Side-chain choices for a minibinder against a Pseudomonas DUF6957 protein

An arginine in a loop of the target, a DUF6957 domain-containing protein from Pseudomonas, offered a binder both a charged side chain and a stretch of backbone for hydrogen bonding. The site around it mixed aromatic rings with hydroxyl-bearing residues and extended onto neighbouring helices. A series of variants of a helical, 75-residue minibinder was ranked against this site. Structures and outcomes alike were computed rather than measured, each effect coming from a comparison of predicted interfaces.

Target sequence: MCGFFTSAGVDFSNIVGRGGGEMDSPIDDGLVGDSGVALVGSKLPVEEALAAARTHFKWMPLCAVEEWVILDAIVTEQERANVAATGCEPTFLFAHKVVHDEQRRFEPGHWVRSSMCTTFKDGYLFATRNTVYVLLGPGHRKQSSVEAIFSIF

Starting binder: VLTEAEDARLTIAEQIILLDEMLGEYGQPGHLRAILAAMSPEEYRRYERYKRNFRRRLRERDARDPEAARRAAAQ

The predicted pose of the binder on its target:
């Protein structure tokens, strides 16, 4: 019996904030659709975009993605400063479609959530400690709650 | 593995950093549910404890400054 509650993982009900009554816009209809500030990304074909990325990031593994959104965690100024002291921004990437992951961690067509941004260069190079995400085509940038970002499934 | 009391002392920024480090970068089939299912019992308890502490800390922040909490929640 797949009972009454699944406590094993984050599901859509938890993300929508089900609590027994209607709530104001819960955290996350925002991974789908076009909310937030529209951004252009790279207009190059994937092979050329990866080659351009390599000129900026010699040693980092590259992951080209499409249909992406940059998520700025909603934090206080002090919380942001404390994260920045470690060399990161409290900013994450979610992409609906991986095009090519050099390390083969993610298959083409899969979605991916990044770790925290270390730098965002030239409007299409979203770097983390472990990966440079090459952002192909248009995407968006928006704010999201910390809880929602860590509940993406 | 941190105790519950030690977890409760973490600032929100520290918890963001630790959860980010623990979860890393993932996707399908590295779906969050699959990552959690692959954790040892100790890792899973650590993750649930940190998530619970995040929720508590955010509630405390919002209770101390309701106006900032409304701005932070707006999207």
């Amino acid at each position: 019996m797949c009972g009454f509650f699944t406590s094993a993982g984050v599901d859509f009900s938890n993300i929508v904030g089900r609590g027994g009554g209607e709530m104001d816009s819960p955290i996350d209809d925002g991974l789908v659709g076009d909310s937030g500030v529209a951004l252009v990304g790279s207009k190059l074909p994937v092979e050329e975009a990866l080659a351009a990325a390599r000129t900026h990031f010699k040693w980092m593994p590259l992951c080209a993605v499409e249909e992406w959104v940059i998520l700025d965690a909603i934090v206080t100024e002090q919380e942001r400063a404390n994260v920045a002291a470690t060399g990161c921004e409290p900013t994450f990437l979610f992409a609906h479609k991986v095009v090519h992951d050099e390390q083969r961690r993610f298959e083409p067509g899969h979605w991916v959530r990044s770790s925290m941004c270390t730098t965002f260069k030239d409007g299409y190079l979203f770097a983390t400690r472990n990966t440079v995400y090459v952002l192909l085509g248009p995407g968006h940038r928006k704010q999201s709650s910390v809880e929602a970002i860590f509940s993406i499934f | 593995v941190l105790t519950e009391a030690e977890d409760a002392r973490l600032t929100i920024a520290e918890q963001i950093i630790l959860l980010d480090e623990m979860l890393g970068e993932y996707g399908q089939p590295g779906h969050l549910r699959a990552i959690l299912a692959a954790m040892s019992p100790e890792e899973y308890r650590r993750y649930e404890r940190y998530k619970r502490n995040f929720r508590r800390r955010l509630r405390e922040r919002d209770a101390r400054d309701p106006e900032a909490a409304r701005r932070a929640a707006a999207q």

Each step was made on the best design so far and compared with it. Substitutions always refer to the binder, and they were carried forward only when the step improved the modelled interface.

Step 1 made Tyr26Thr/Ala68Met, and the modelled interface improved. In the binder's loop, threonine kept the backbone pairing with target Arg113 and added a hydrogen bond to it, but gave up the tyrosine's packing against target Trp111, Arg113 and Ile152. In helix 5, methionine reached target Ile74, Val75 and Thr76, where alanine had made no lasting contact. This new patch may have outweighed the loss of the ring, although the pose shifted and neither substitution was tested alone. Both were kept.

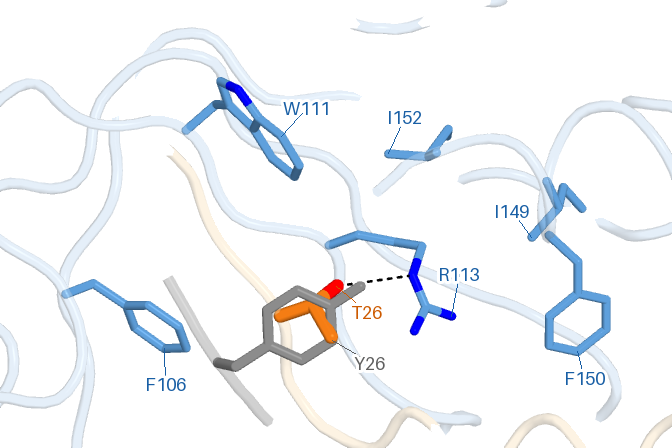
Tyr26Thr beside target Trp111, Arg113 and Ile152, with the old side chain in gray, the new one in orange and target residues in blue. Throughout, dashed lines are the polar contacts of just the one model drawn; the text counts only contacts that most of the models share.

Leu23Asp/Gly27Phe, in step 2, was predicted to be deleterious. Leu23 in binder helix 2 had rested on target Phe153, while the binder's loop residue Gly27 had only grazed target Phe106, Trp111 and Val112. The variant could not be placed reliably, so its contacts were unknown. A charge beside an aromatic ring, or a bulky residue in a tight loop, could each have been responsible.

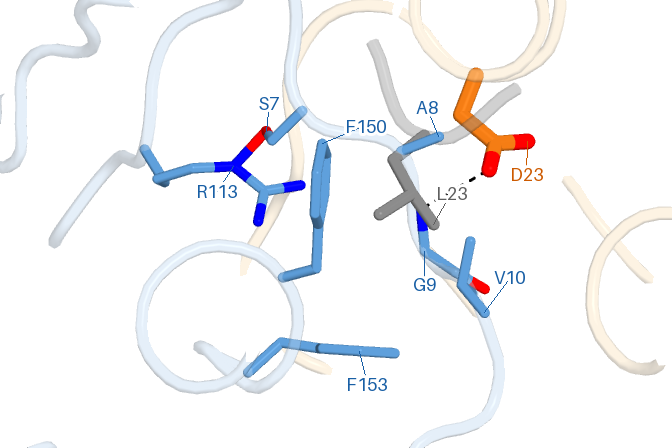
Leu23Asp with target Arg113, Phe150 and Phe153.

For Glu25Leu/Lys51Met in step 3, the predicted effect was negative. Glu25 in the binder's loop had hydrogen-bonded to target Ser115, Thr128 and Tyr133. Leucine, whose side chain cannot accept such bonds, hardly met the target in the shifted pose. In helix 4, methionine also lost the lysine's contact with target Phe153. The missing polar network seemed the likelier cause, though the two effects were not separated.

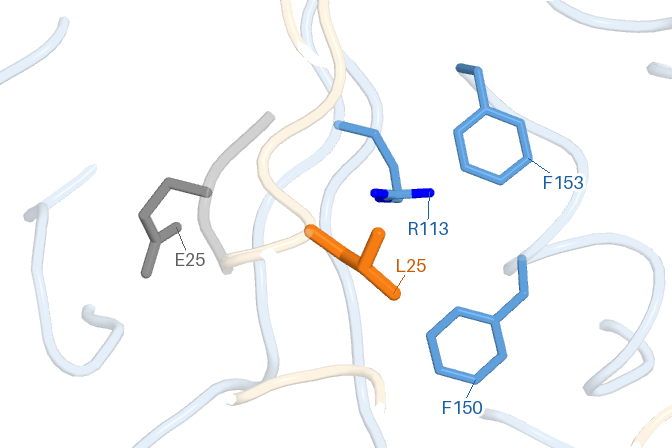
Glu25Leu near target Arg113, Phe150 and Phe153, with the old binder laid onto the new pose.

Step 4, Thr26Tyr/His31Gln/Arg57Leu, was predicted to be beneficial. The returning tyrosine lay against target Trp111 and Arg113 and again hydrogen-bonded to the backbone of target Ile152, contacts that threonine had lacked. In binder helix 3, Gln31 stayed against target Phe106 and replaced the histidine's packing on target Arg105 with a hydrogen bond to its backbone. Binder position 57 had no stable contact in either form. The ring plausibly helped, but the gain belonged to the set, and all three joined Met68 in the best design so far.

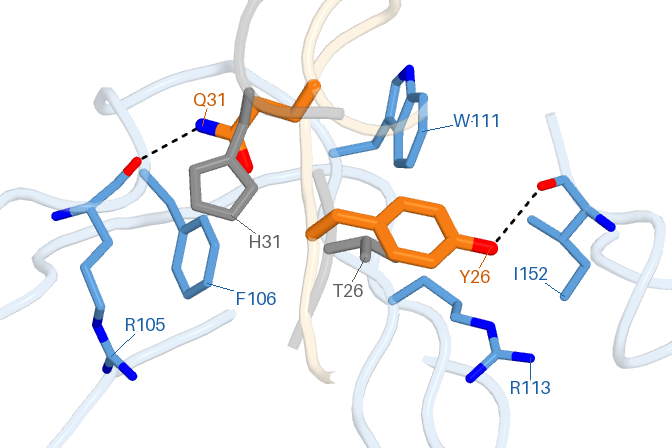
Thr26Tyr and His31Gln among target Arg105, Phe106, Trp111, Arg113 and Ile152.

With Gln28Met/Arg55Glu in step 5, the modelled interface deteriorated. Methionine preserved the binder loop's backbone pairing with target Trp111 but lost the glutamine's hydrogen bond to target His110. In helix 4, the arginine's salt bridge with target Glu147 gave way to a close approach of negative charges. Repulsion was a reasonable explanation, possibly compounded by the lost hydrogen bond.

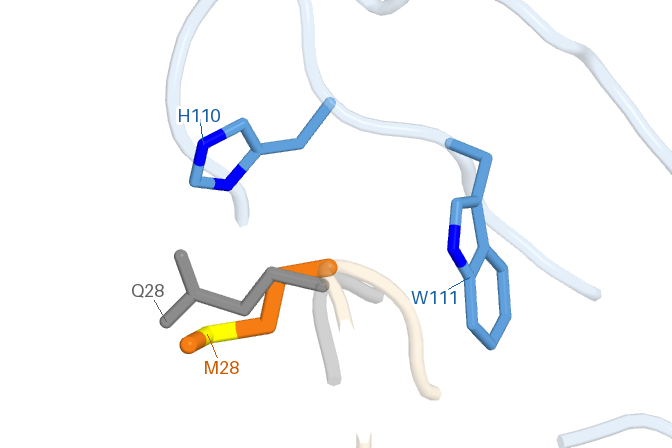
Gln28Met beside target His110 and Trp111, with the old binder superimposed on the new pose.

Step 6 introduced Ile12Leu/Ala13Leu/Glu25Asp, and the predicted effect was strongly negative. In binder helix 2, Leu12 drew back from target Glu79, while Leu13 added contact with target Val83. Binder Asp25 still bonded to target Ser115 and Tyr133 but no longer to Thr128 or Thr131. Aspartate carries the same charge as glutamate on a shorter side chain, so insufficient reach may have mattered. The helix substitutions could also have contributed, since the pose shifted and neighbouring contacts rearranged.

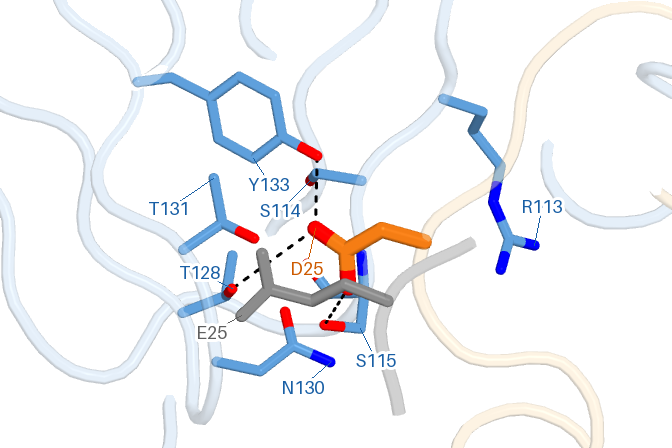
Glu25Asp with target Ser115, Thr128, Thr131 and Tyr133.

Gly27Val, alone in step 7, was predicted to be deleterious. Valine pressed against target Phe106, Trp111 and Val112, which glycine had merely brushed. However, the pose moved, and binder Tyr26 and Gln31 lost their hydrogen bonds to the backbones of target Ile152 and Arg105, respectively. The loop probably needed the small size or flexibility of glycine, so that extra packing at one position came at its neighbours' expense.

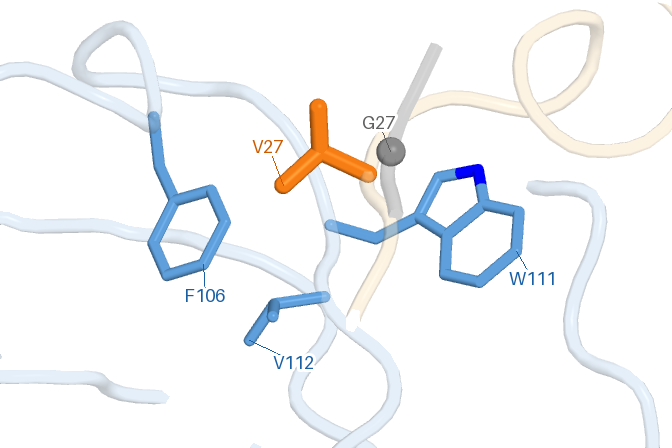
Gly27Val against target Phe106, Trp111 and Val112, with the old binder overlaid on the new pose.

In step 8, Arg55Lys was predicted to be neutral. Lysine remained against target Glu147 but did not form the arginine's salt bridge. This suggested that the bridge itself was worth little, and that any harm at this position in step 5 had come from reversing the charge. Arginine stayed.

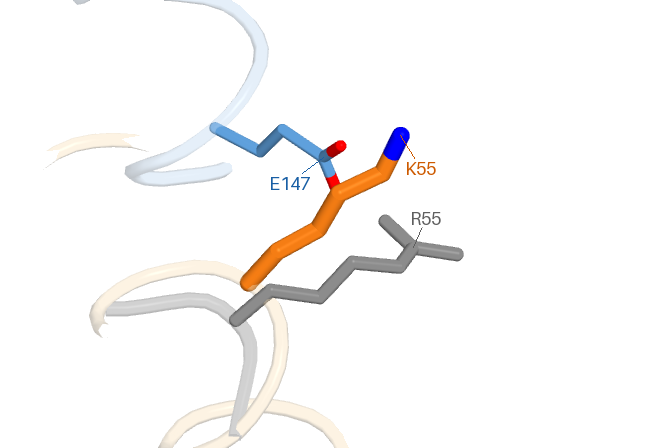
Arg55Lys next to target Glu147.

Step 9 paired Ile16Met/Gln28Ser, with a positive predicted effect. In helix 2, isoleucine had touched target Met116, Val146 and Phe150, whereas methionine retained only Phe150. Serine gave up the glutamine's hydrogen bonds to target His110 and Trp111. These local losses did not explain the gain. It may have arisen from the shifted pose, in which binder Ile17 met target Met116, binder Glu25 formed a salt bridge with target Arg105, and binder Arg71 bonded to target Gln143. Both substitutions were carried forward.

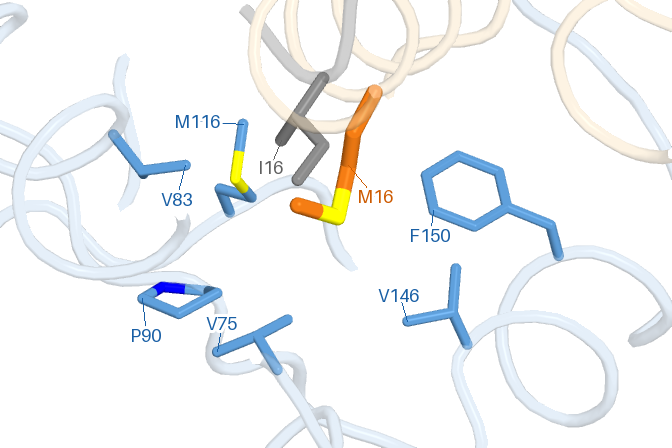
Ile16Met surrounded by target Val75, Met116, Val146 and Phe150.

Phe54Leu followed in step 10, and the modelled interface improved. From helix 4, leucine covered the same target residues as phenylalanine, Val146 and Phe150. Elsewhere, binder Met16 now reached target Val75 and Met116, and binder Asp20 gained a salt bridge with target Arg129. A smaller hydrophobic side chain may have let helix 2 settle more closely against the target. The credit here belonged to a single substitution, which was retained.

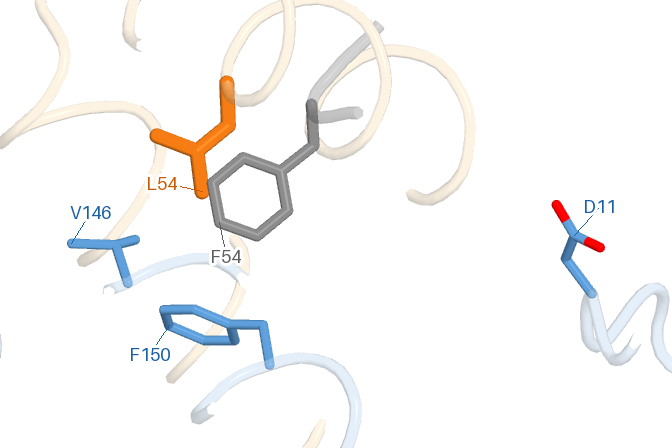
Phe54Leu with target Asp11, Val146 and Phe150.

Step 11, Tyr44His, left the modelled interface essentially unchanged. Neither side chain at this helix 4 position made persistent contact with the target, which probably accounted for the indifference. Tyrosine remained.

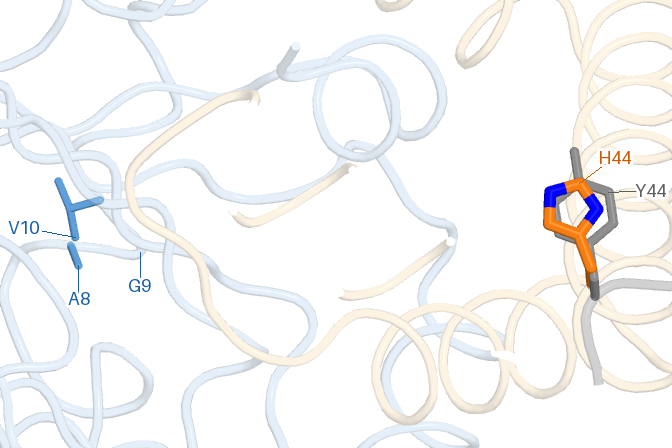
Tyr44His with target Ala8, Gly9 and Val10.

The predicted effect of Leu19Ala/Arg33Met in step 12 was neutral. Alanine in helix 2 still touched target Phe150, as leucine had, and position 33 in binder helix 3 engaged the target neither before nor after. A large side chain thus appeared unnecessary at binder position 19, but the pair was not adopted.

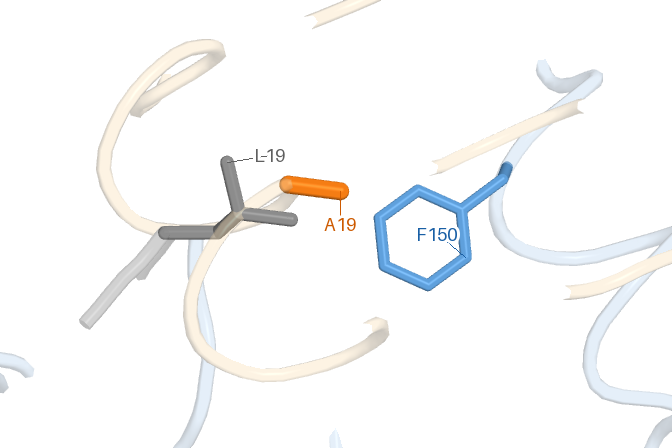
Leu19Ala beside target Phe150.

Step 13 made Asp20Tyr/Arg61Met, and the modelled interface deteriorated sharply. Asp20 in binder helix 2 had hydrogen-bonded to the backbone of target Met116 and paired with target Arg129. Tyrosine instead lay against target Phe92, Arg113, Ile149 and Phe150, with the binder in a different pose. In helix 4, methionine lost the arginine's salt bridge to target Glu79. A bulky ring probably could not fit where the compact carboxylate had, although either substitution could have contributed.

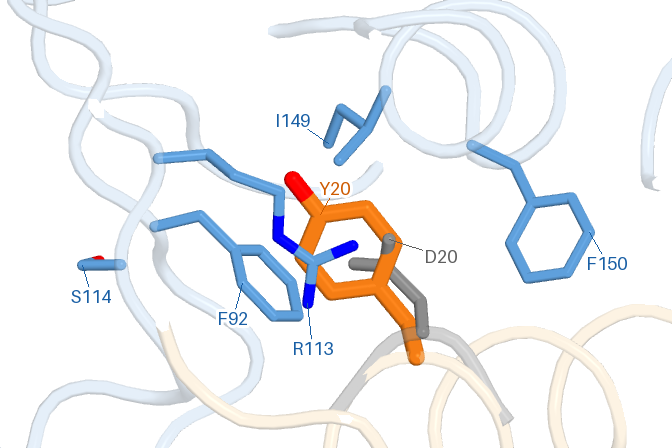
Asp20Tyr among target Phe92, Arg113, Ile149 and Phe150, with the old binder laid onto the new pose.

Gln75Leu, in step 14, was predicted to be neutral. The binder's terminal residue stayed on target Ile74 and exchanged target Gln143 for Ser144 and Ser145. This looked like an even trade at the edge of the interface, and glutamine was left in place.

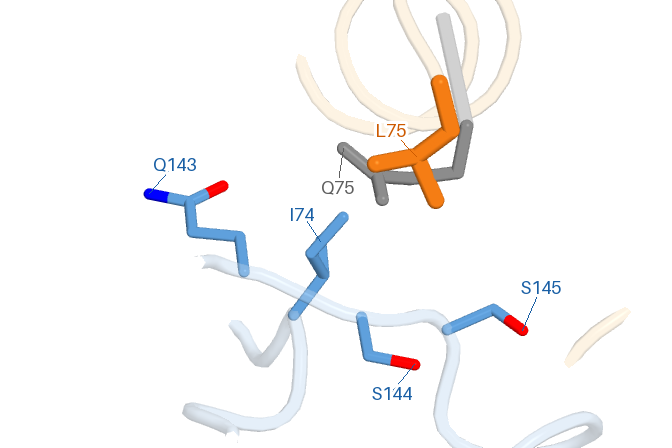
Gln75Leu near target Ile74, Gln143, Ser144 and Ser145.

In step 15, Tyr26Gln had a negative predicted effect. Glutamine maintained the backbone pairing with target Arg113, but lost the ring's contacts with target Trp111 and Arg113 and the hydrogen bond to the backbone of target Ile152. The pose shifted, and the salt bridges of binder Asp20 and Glu25 disappeared. Tested alone, this substitution supported the inference that the tyrosine's flat ring and hydroxyl helped to seat the whole loop.

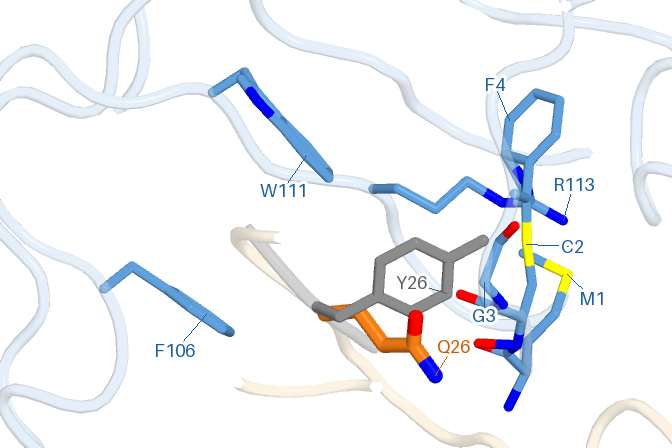
Tyr26Gln with target Phe106, Trp111 and Arg113.

Step 16 combined Tyr26Lys/Met68Trp/Gln75Tyr and was predicted to be deleterious. Lysine kept the backbone pairing but brought a positive charge close to target Arg113, and the contacts with target Trp111 and Ile152 were lost. Binder Trp68 covered the same target residues as methionine, while binder Tyr75 only skimmed target Ile74 and Gln143. In light of step 15, removing the loop tyrosine was a likely cause, though the other substitutions could not be cleared.

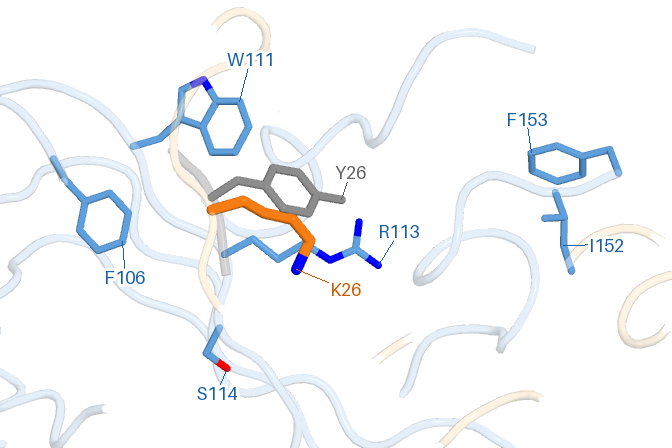
Tyr26Lys beside target Trp111, Arg113 and Ile152.

With Ile17Leu/Arg61Leu in step 17, the modelled interface was about as good as before. In a shifted pose, Leu17 of binder helix 2 stayed on target Thr86 and traded target Val83 for Cys88 and Met116. Binder Leu61 met target Thr76 in place of the salt bridge with target Glu79. That bridge therefore seemed replaceable, which pointed toward Asp20Tyr as the larger problem in step 13 without proving it. The pair was not kept.

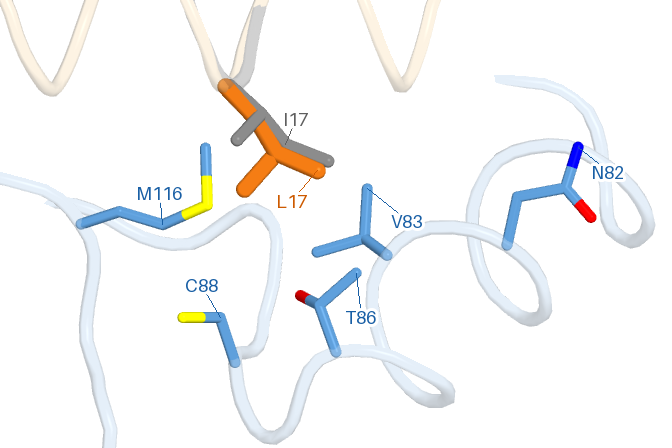
Ile17Leu with target Val83, Thr86, Cys88 and Met116.

The best design overall was the one reached in step 10. It differed from the start by Ile16Met/Gln28Ser/His31Gln/Phe54Leu/Arg57Leu/Ala68Met, and its confidently modelled interface ranked far above the starting one.

Its sequence was: VLTEAEDARLTIAEQMILLDEMLGEYGSPGQLRAILAAMSPEEYRRYERYKRNLRRLLRERDARDPEMARRAAAQ

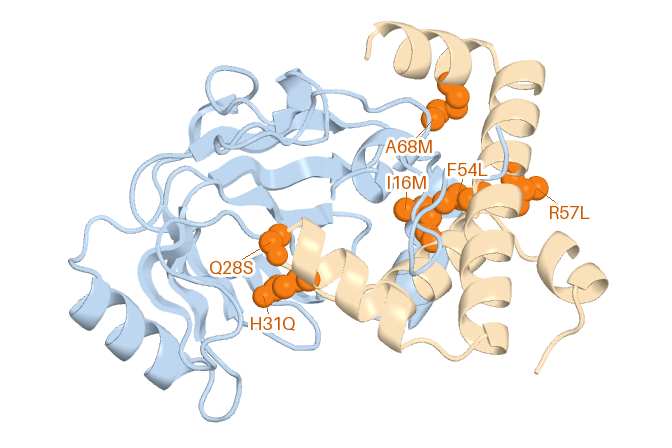
The whole final complex, with the target in pale blue, the binder in pale orange and the side chains that differ from the start as orange spheres.

Taken together, the predictions favored a binder with a closely fitted loop. That meant glutamate at position 25, long enough to reach the hydroxyls of target Ser115, Thr128, Thr131 and Tyr133, tyrosine at 26 against target Trp111 and Arg113, and glycine at 27. Aspartate at binder position 20 appeared to suit the target's Met116 backbone and Arg129. The evidence for positions 26 and 27 included single substitutions, whereas that for 20 and 25 came only from combinations.

Around this loop, the predictions favored hydrophobic side chains of moderate size. Leucine outperformed phenylalanine at binder position 54, over target Val146 and Phe150. Methionines at 16, on the same patch, and at 68, on target Ile74 to Thr76, each belonged to a beneficial combination, as did binder Ser28 and Gln31. Binder positions 17, 19, 33, 44, 61 and 75 each tolerated some change. The features to avoid, on this computed evidence, were bulk at binder positions 20 or 27, a shorter or nonpolar residue at 25, loss of the ring at 26, and probably like charges facing target Arg113 or Glu147.